User: This antibody Fv is designed against a DUF4180 domain-containing protein from Oceanospirillales.

Target: MAYQFTITECGDYLKVEVHGSRNTSDVTHESLHMWSTVAKRCKEKNVNLILAVFHLSGMRNIMDTFNIVEGVQEWLWPELAIAYVDMDPQSRKENTIAEQSAMMHGINFRSFISEEDGIHWLTALHSTHRH

Starting design: VH: EVQLVQSGAEVKKPGESLKISCKGSGYTFTFYPIGWVRQMPGKGLEWMGMIYPNSSKAYYSEKFKVQVTISADKSISTAYLQWSSLKASDTAMYYCARDDRFDLEGLDYWGQGTLVTVSS VL: DIVMTQTPLSLSVTPGQPASISCRSSQSLLQGNNPPELHWYLQKPGQSPQLLIYEASKRASGVPDRFSGSGSGTDFTLKISRVEAEDVGVYYCMQQHQMPYTFGQGTKVEIK

The predicted pose of the binder on its target:
């Protein structure tokens, strides 16, 4: 089942809203497809901050997380920052693993359970990245 | 300039193994998946599967999942399509193509094709 | 699997006249507010396929402006405003909305 996602320009950041359910055979591909679309939009709009809000059901295994992070790193650049908002409390362990894996690959990625906290983090980074 | 150069035509007998290659140049090979497309004589195009060269993660159309193996050697910018035991029905033209996940332009560059003929 | 159905399967066109090819998907290719991953290819006789149109309506580099694509959801169209001799070949639509990626059956375009 394909993810459905929208990308909205919110001034200094892009907001991505993702809906659907995880399908064990396609999770890595669906995620890489979505992130490639988001990265393209960031380049087009000259935006380095992403608020990604996830409304996905189902579970992601650890190998999908590693494959997703490894694939995404090829498309990212140092100024890019991702606030990953997942409102499903059952996903917190997987999101912590994703955060740790991203850190190991030099990806500026943090997970949150609320949009407000994600926006707060992005706002703080925007102030720091203004050199 | 982006180029995909495939290995040459093959004439084989049923039951033989075969590995054909697709070498990419003029771009960063690991940034783009490589897809494989079959065209049987006089027929249309069929997507067989693809590989992300950096992770070696391959995806297959169900029709081809047990029929072929897709692999890559990123150190030499080469993707492979492989059969362990060819059938006469494998006679076809096989194309590799770069999958542009960067600008989302689809299969934007194609190899010249490798004709595989399997006959007894 | 998403089935892509092209009509017509064969076209015979007088040079200089327009041509139109339809591609219909068995499932919607809508992806939120993003362009659909629906692409058009031309395979000229004896050649590899070449990209003409990507994301339903965007011309690939070097493709003449007589080629245009349109459509959304399940219904897509490729138009050639004035067919030339070099446009002969088989045209395919392809979706990358979800795996497995699938092609239409092809539309053979010939000159009368």
């Amino acid at each position: 089942m394909a993810y459905q996602f929208t990308i909205t320009e919110c001034g200094d950041y892009l907001k991505v809203e993702v809906h659907g359910s995880r399908n064990t055979s396609d999770v890595t591909h669906e995620s890489l497809h979505m992130w490639s679309t988001v990265a393209k939009r960031c380049k087009e709009k000259n935006v380095n901050l992403i608020l990604a809000v996830f409304h996905l059901s189902g579970m992601r295994n650890i190998m999908d997380t590693f494959n997703i992070v490894e694939g995404v790193q090829e498309w990212l650049w140092p100024e890019l920052a991702i606030a990953y908002v997942d409102m499903d409390p059952q996903s917190r362990k997987e999101n912590t693993i994703a955060e740790q894996s991203a850190m190991m690959h030099g990806i500026n990625f943090r997970s949150f359970i609320s949009e407000e906290d994600g926006i707060h983090w992005l706002t703080a980074l925007h102030s720091t990245h203004r050199h | 300039e982006v180029q995909l150069v495939q290995s040459g035509a093959e004439v084989k007998k049923p039951g033989e193994s075969l590995k054909i290659s697709c070498k990419g140049s003029g771009y960063t090979f690991t940034f783009y998946p490589i897809g494989w497309v079959r065209q049987m004589p006089g027929k249309g195009l069929e997507w067989m599967g693809m590989i992300y060269p950096n992770s070696s993660k391959a995806y297959y159309s169900e029709k081809f999942k047990v029929q072929v193996t897709i692999s890559a050697d990123k150190s030499i910018s080469t993707a492979y399509l492989q059969w362990s035991s060819l059938k006469a029905s494998d006679t076809a033209m096989y194309y590799c193509a770069r999958d542009d996940r960067f600008d989302l332009e689809g299969l934007d560059y194609w190899g010249q094709g490798t004709l595989v003929t399997v006959s007894s | 699997d998403i089935v892509m159905t092209q009509t017509p399967l064969s076209l015979s066109v007088t040079p200089g006249q327009p041509a139109s090819i339809s591609c219909r998907s068995s499932q919607s290719l809508l992806q939120g507010n993003n362009p659909p991953e629906l692409h058009w290819y031309l395979q000229k006789p004896g050649q590899s396929p070449q990209l003409l149109i990507y994301e339903a309506s965007k011309r690939a580099s070097g493709v003449p402006d007589r080629f245009s694509g349109s459509g959304s959801g399940t219904d897509f169209t490729l138009k050639i405003s004035r067919v030339e001799a070099e446009d002969v070949g088989v045209y395919y639509c392809m979706q990358q909305h979800q795996m497995p990626y699938t092609f239409g059956q092809g539309t053979k375009v010939e000159i009368k």

How does it sit?

Model: The structures and binding effects here may be plausible, but all are computed rather than measured. Numbering is sequential along each chain, and binder residues carry VH or VL.

CDR-L1 runs along target Y3 to I7, mostly a strand, hydrogen bonding to its backbone. On a target helix, H29 meets VH Y52, VH Y59, VL M99 and VL Y101, while H33 meets VH R101 and VL E37. VH loops also cover target K40, E74 and W75.

User: What does VH R101S with VL Q31Y do?

Model: This mutant is predicted to bind much more weakly than the start. It has no reliable pose, so new contacts are unknown. The changes remove side chains that hydrogen bond to target H33 and the Y3 and F5 backbone, and either loss could matter.

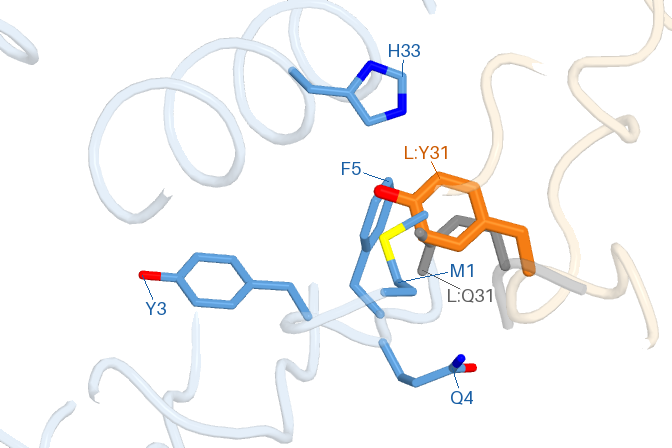
VL Q31Y near target Y3, F5 and H33, with the old side chain gray, the new orange and target residues blue. Each close-up shows one of several predicted models, with close polar atoms joined by dashes; the text goes by what most predictions agree on, which may be fewer bonds.

User: And VL G32I/E55N?

Model: The pair is predicted to weaken binding greatly, and its placement is uncertain. Isoleucine may crowd the loop where glycine's backbone bonds to target Q4, while asparagine cannot keep glutamate's salt bridge to target K40.

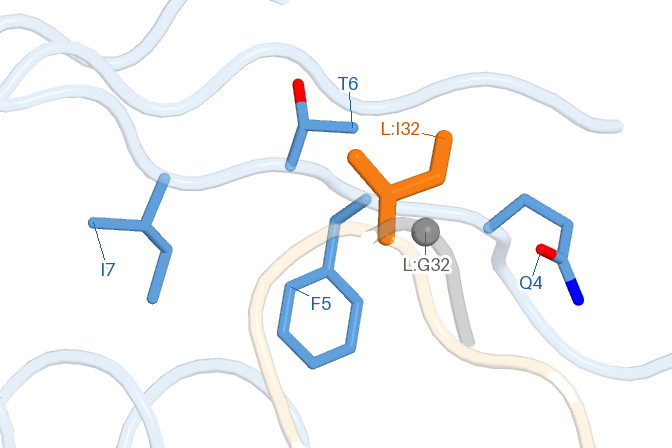
VL G32I overlaid on the earlier pose, beside target Q4 to I7.

User: What about VH F102L with VL L30T?

Model: It is predicted to bind more tightly and becomes the working design. VH L102 still rests against target W75 and adds a backbone hydrogen bond to target K43. VL T30 keeps the backbone bond to target Q4. Neither change can be credited alone.

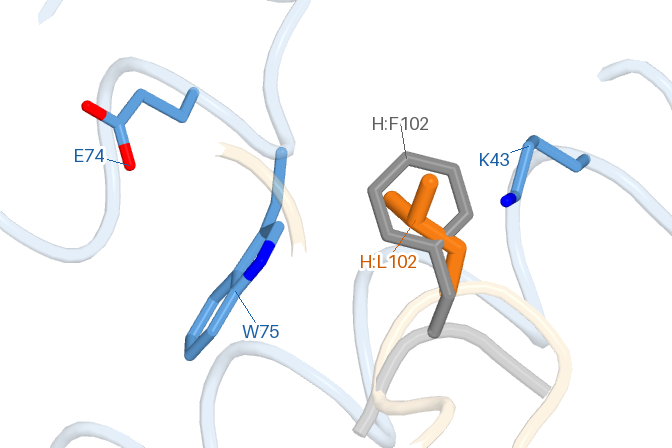
VH F102L beside target K43, E74 and W75.

User: How does VH N54H with VL E37Q compare?

Model: Binding is predicted to weaken sharply relative to the working design. The original side chains hydrogen bond to target E74 and H33 respectively. Their replacements may fit those partners poorly, but there is no dependable pose to check.

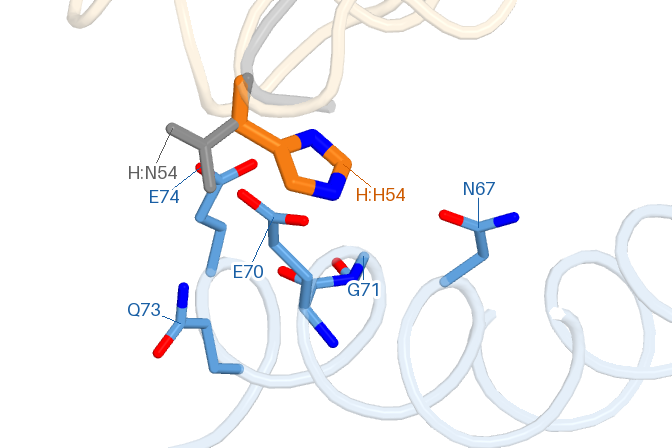
VH N54H overlaid on the earlier pose, near target E70, G71 and E74.

User: And VL N34D alone?

Model: This change is predicted to weaken binding greatly, leaving the pose unresolved. Asparagine bonds to both the target F5 backbone and target R41. Aspartate might seem suited to arginine, but it lacks the amide's hydrogen bond donor, which the backbone probably needs.

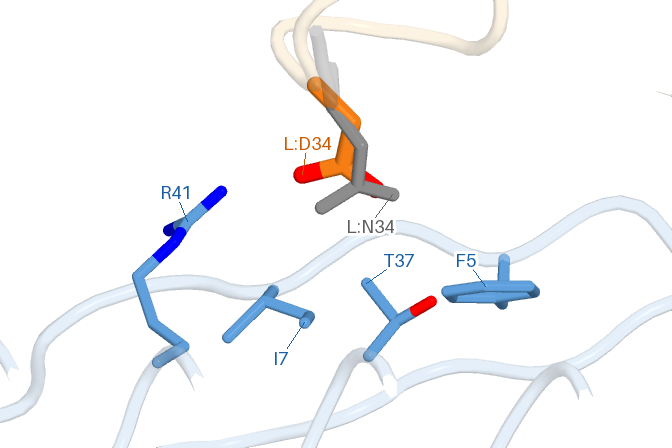
VL N34D overlaid on the earlier pose, near target F5 and R41.

User: What happens with VH F31K?

Model: It is predicted to strengthen binding and is carried forward. Like phenylalanine, lysine lies against target E74 and makes a backbone bond to target W75. Nearby, VH T30 gains a hydrogen bond to target E74, and VH Y59 gains one to target D26. Positive charge may suit the glutamate, though no salt bridge appears.

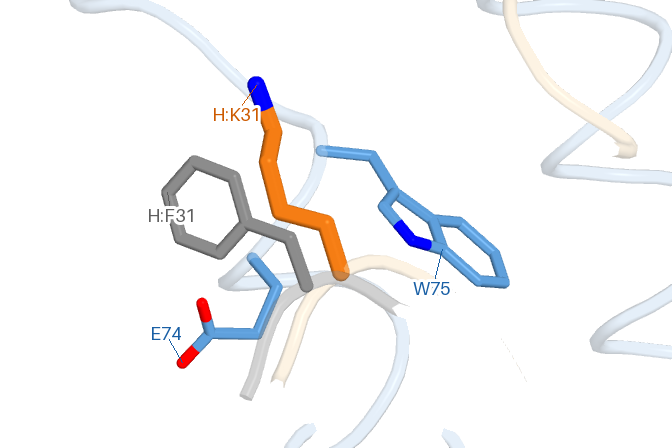
VH F31K beside target E74 and W75.

User: What about VL Q31S/E37Q?

Model: The mutant is predicted to bind far more weakly. Serine seems too short for glutamine's bonds to the target Y3 and F5 backbone, and only grazes that segment. VL Q37 stays against target H33 but loses the hydrogen bond.

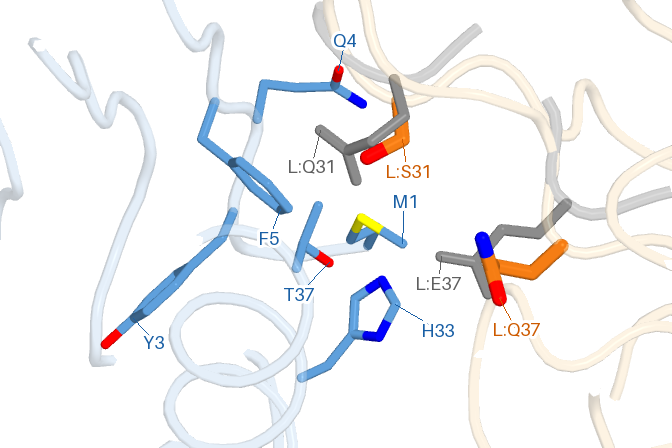
VL Q31S/E37Q near target Y3, Q4, F5 and H33.

User: And VL Q31I/E37Q?

Model: This pair is predicted to weaken binding too, though less severely. The same hydrogen bonds disappear at both positions, but isoleucine keeps contact with target F5. Since both mutants share VL E37Q, that packing may explain the smaller penalty.

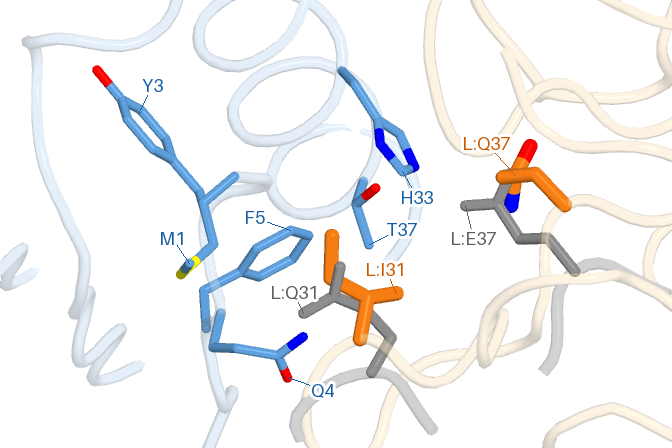
VL Q31I/E37Q near target Y3, Q4, F5 and H33.

User: How does VH Y59S with VL N33Y fare?

Model: It is predicted to bind more weakly. Serine keeps a hydrogen bond to target D26 but loses the packing there and the bond to the target H29 backbone. VL Y33 finds no lasting contact, whereas asparagine touches target T6 and bonds to the I7 backbone. The pose also shifts.

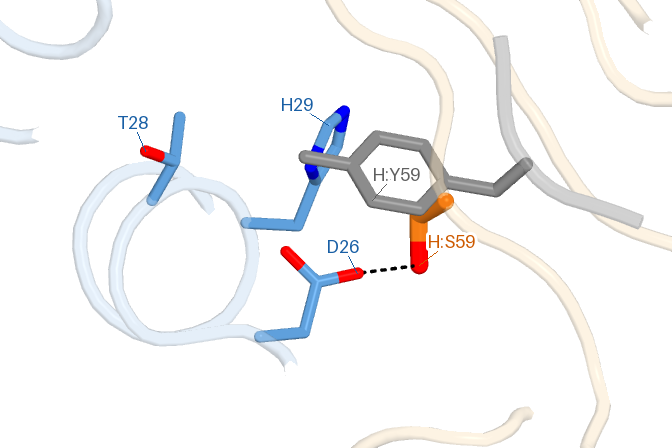
VH Y59S beside target D26, T28 and H29.

User: What about VH R101M with VL N34V?

Model: Together they are predicted to weaken binding. Methionine lies against target H33 and W75 without arginine's hydrogen bond to H33. Valine touches target F5, I7 and T37 but gives up the bonds to F5 and R41. Nonpolar contact apparently cannot replace these polar links.

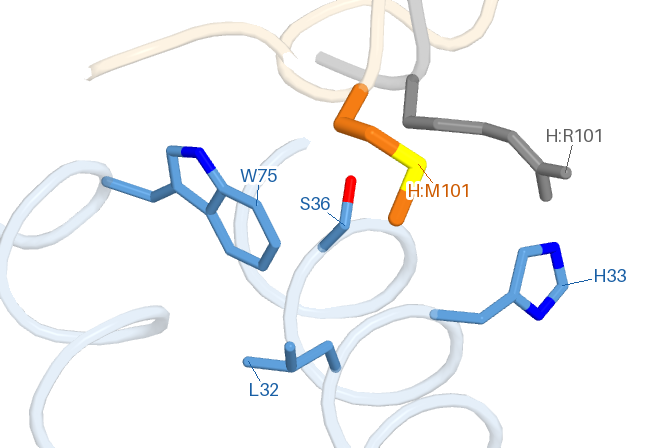
VH R101M among target L32, H33, S36 and W75.

User: And VH S55I with VL M99L?

Model: This mutant is predicted to bind much more tightly and becomes the working design. Serine hardly reaches target E70, whereas isoleucine settles against target N67 and E70. VL L99 keeps contact with target H29, and VL Y101 adds packing there, although VH N54 loses its bond to target E74. A snugger fit at either site could explain the gain.

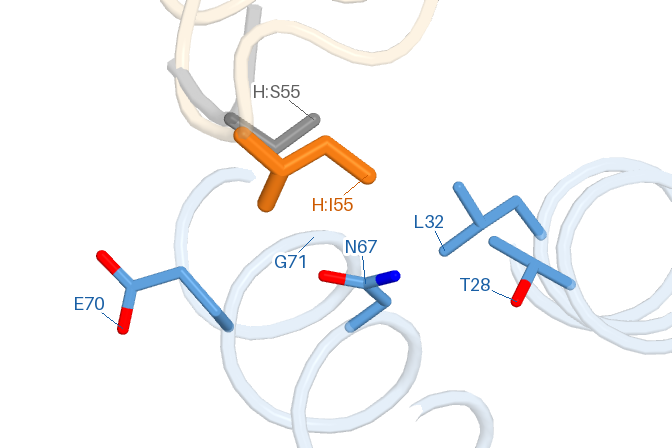
VH S55I near target L32, N67, E70 and G71.

User: What does VH L104H with VL N33H do?

Model: Binding is predicted to weaken greatly. VH H104 hydrogen bonds to target S36 and T37 but loses leucine's packing against S36 and K40. VL H33 abandons target T6 and I7 and merely brushes R41. VH R101 also loses helix contacts, and the new bonds seem not to compensate.

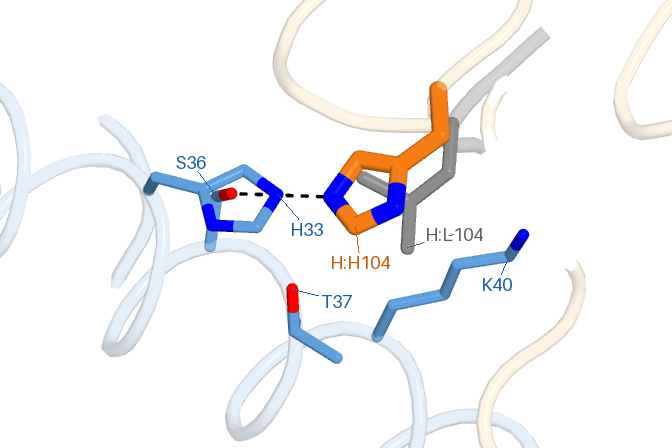
VH L104H beside target S36, T37 and K40.

User: How about VL N34R/Y101F?

Model: It is predicted to bind far more weakly. Arginine keeps the bond to the target F5 backbone but loses the one to target R41, which may repel it. Phenylalanine still touches target H29 but lacks the hydroxyl to bond with it.

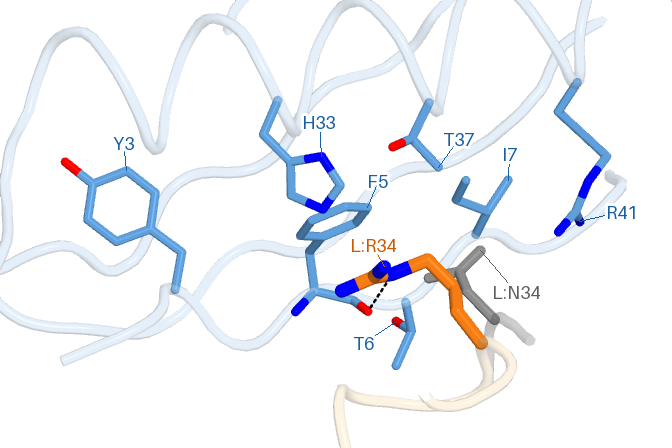
VL N34R near target F5, I7 and R41.

User: And VL Q31Y/L99Q?

Model: These changes are predicted to weaken binding. Tyrosine leans on target F5 and H33 without glutamine's bonds to the target backbone, and VL T30 and VL G32 lose theirs to target Q4. VL Q99 adds a hydrogen bond to target H29, apparently too little to offset this.

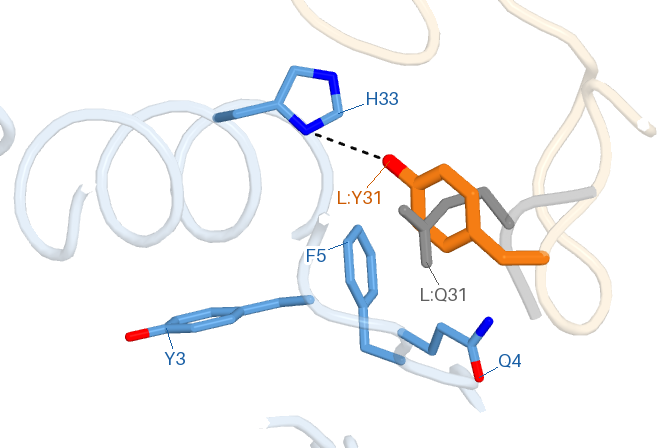
VL Q31Y beside target Y3, Q4, F5 and H33.

User: What happens with VH I55Y and VL Q96S?

Model: The mutant is predicted to bind much more weakly. Tyrosine keeps target N67 and E70 and also reaches T28, L32 and G71, so its contacts alone do not explain the drop. VL S96 loses a backbone hydrogen bond to target H33, and VH Y59 and VH R101 lose bonds to that helix's backbone. Either change might disturb the seating.

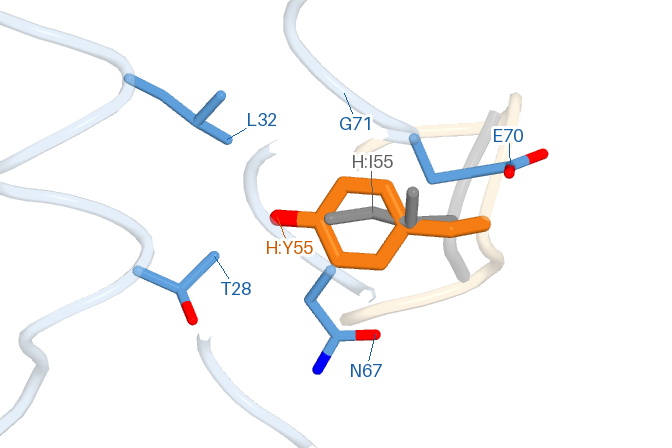
VH I55Y among target T28, L32, N67, E70 and G71.

User: And VH Y52F with VL Y101F?

Model: Removing both hydroxyls is predicted to weaken binding. Both rings touch target H29, but neither hydrogen bonds to it any longer, suggesting that at least one of those bonds matters. VH R101 also loses contacts with target H33 and S36.

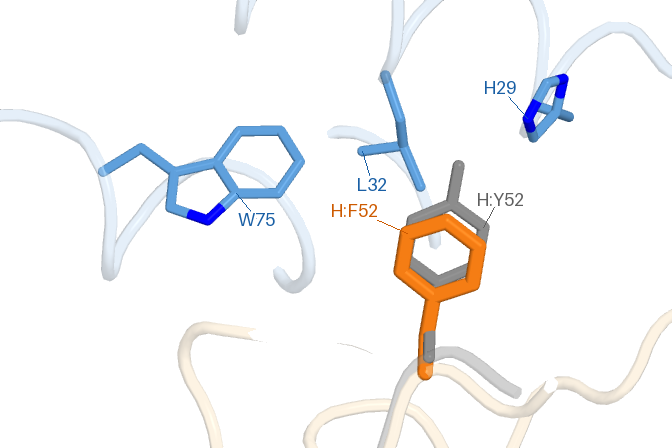
VH Y52F near target H29, L32 and W75.

User: Which design comes out best, and what does this target want?

Model: The best carries VH F31K/S55I/F102L and VL L30T/M99L. It is predicted to bind much more tightly than the start, with a confidently modelled interface.

Final design: VH: EVQLVQSGAEVKKPGESLKISCKGSGYTFTKYPIGWVRQMPGKGLEWMGMIYPNISKAYYSEKFKVQVTISADKSISTAYLQWSSLKASDTAMYYCARDDRLDLEGLDYWGQGTLVTVSS VL: DIVMTQTPLSLSVTPGQPASISCRSSQSLTQGNNPPELHWYLQKPGQSPQLLIYEASKRASGVPDRFSGSGSGTDFTLKISRVEAEDVGVYYCMQQHQLPYTFGQGTKVEIK

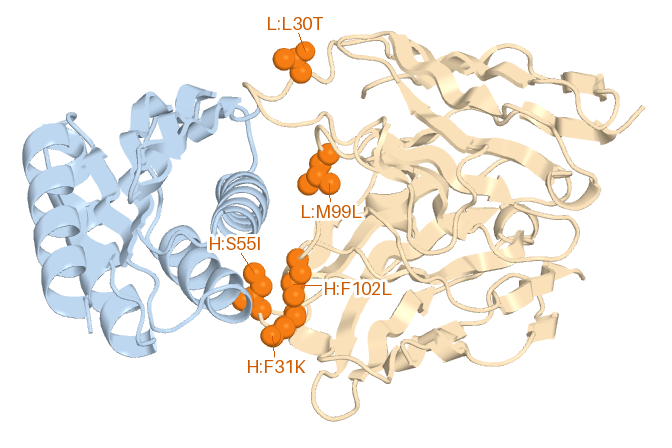
The final complex, with the target pale blue, the binder pale orange and side chains that differ from the start as orange spheres.

Along the target strand, the predictions favor neutral amides at VL Q31, VL N33 and VL N34, which bond to its backbone. Around target H29, they favor tyrosines at VH 52, VH 59 and VL 101, with VL L99 alongside. At target H33, they favor the hydrogen bonding of VH R101 and VL E37.

Medium-sized aliphatic side chains appear to suit the packing sites: VH I55 against target N67 and E70, VH L102 against target W75, and VH L104 against target S36, T37 and K40. Beside target E74, lysine is favored over phenylalanine at VH 31.

The predictions argue against either charge at VL 34, trading hydrogen bonds for nonpolar contact, and assuming that a larger ring helps because it touches more. Only VH F31K and VL N34D are single changes, so the other preferences are inferred from pairs.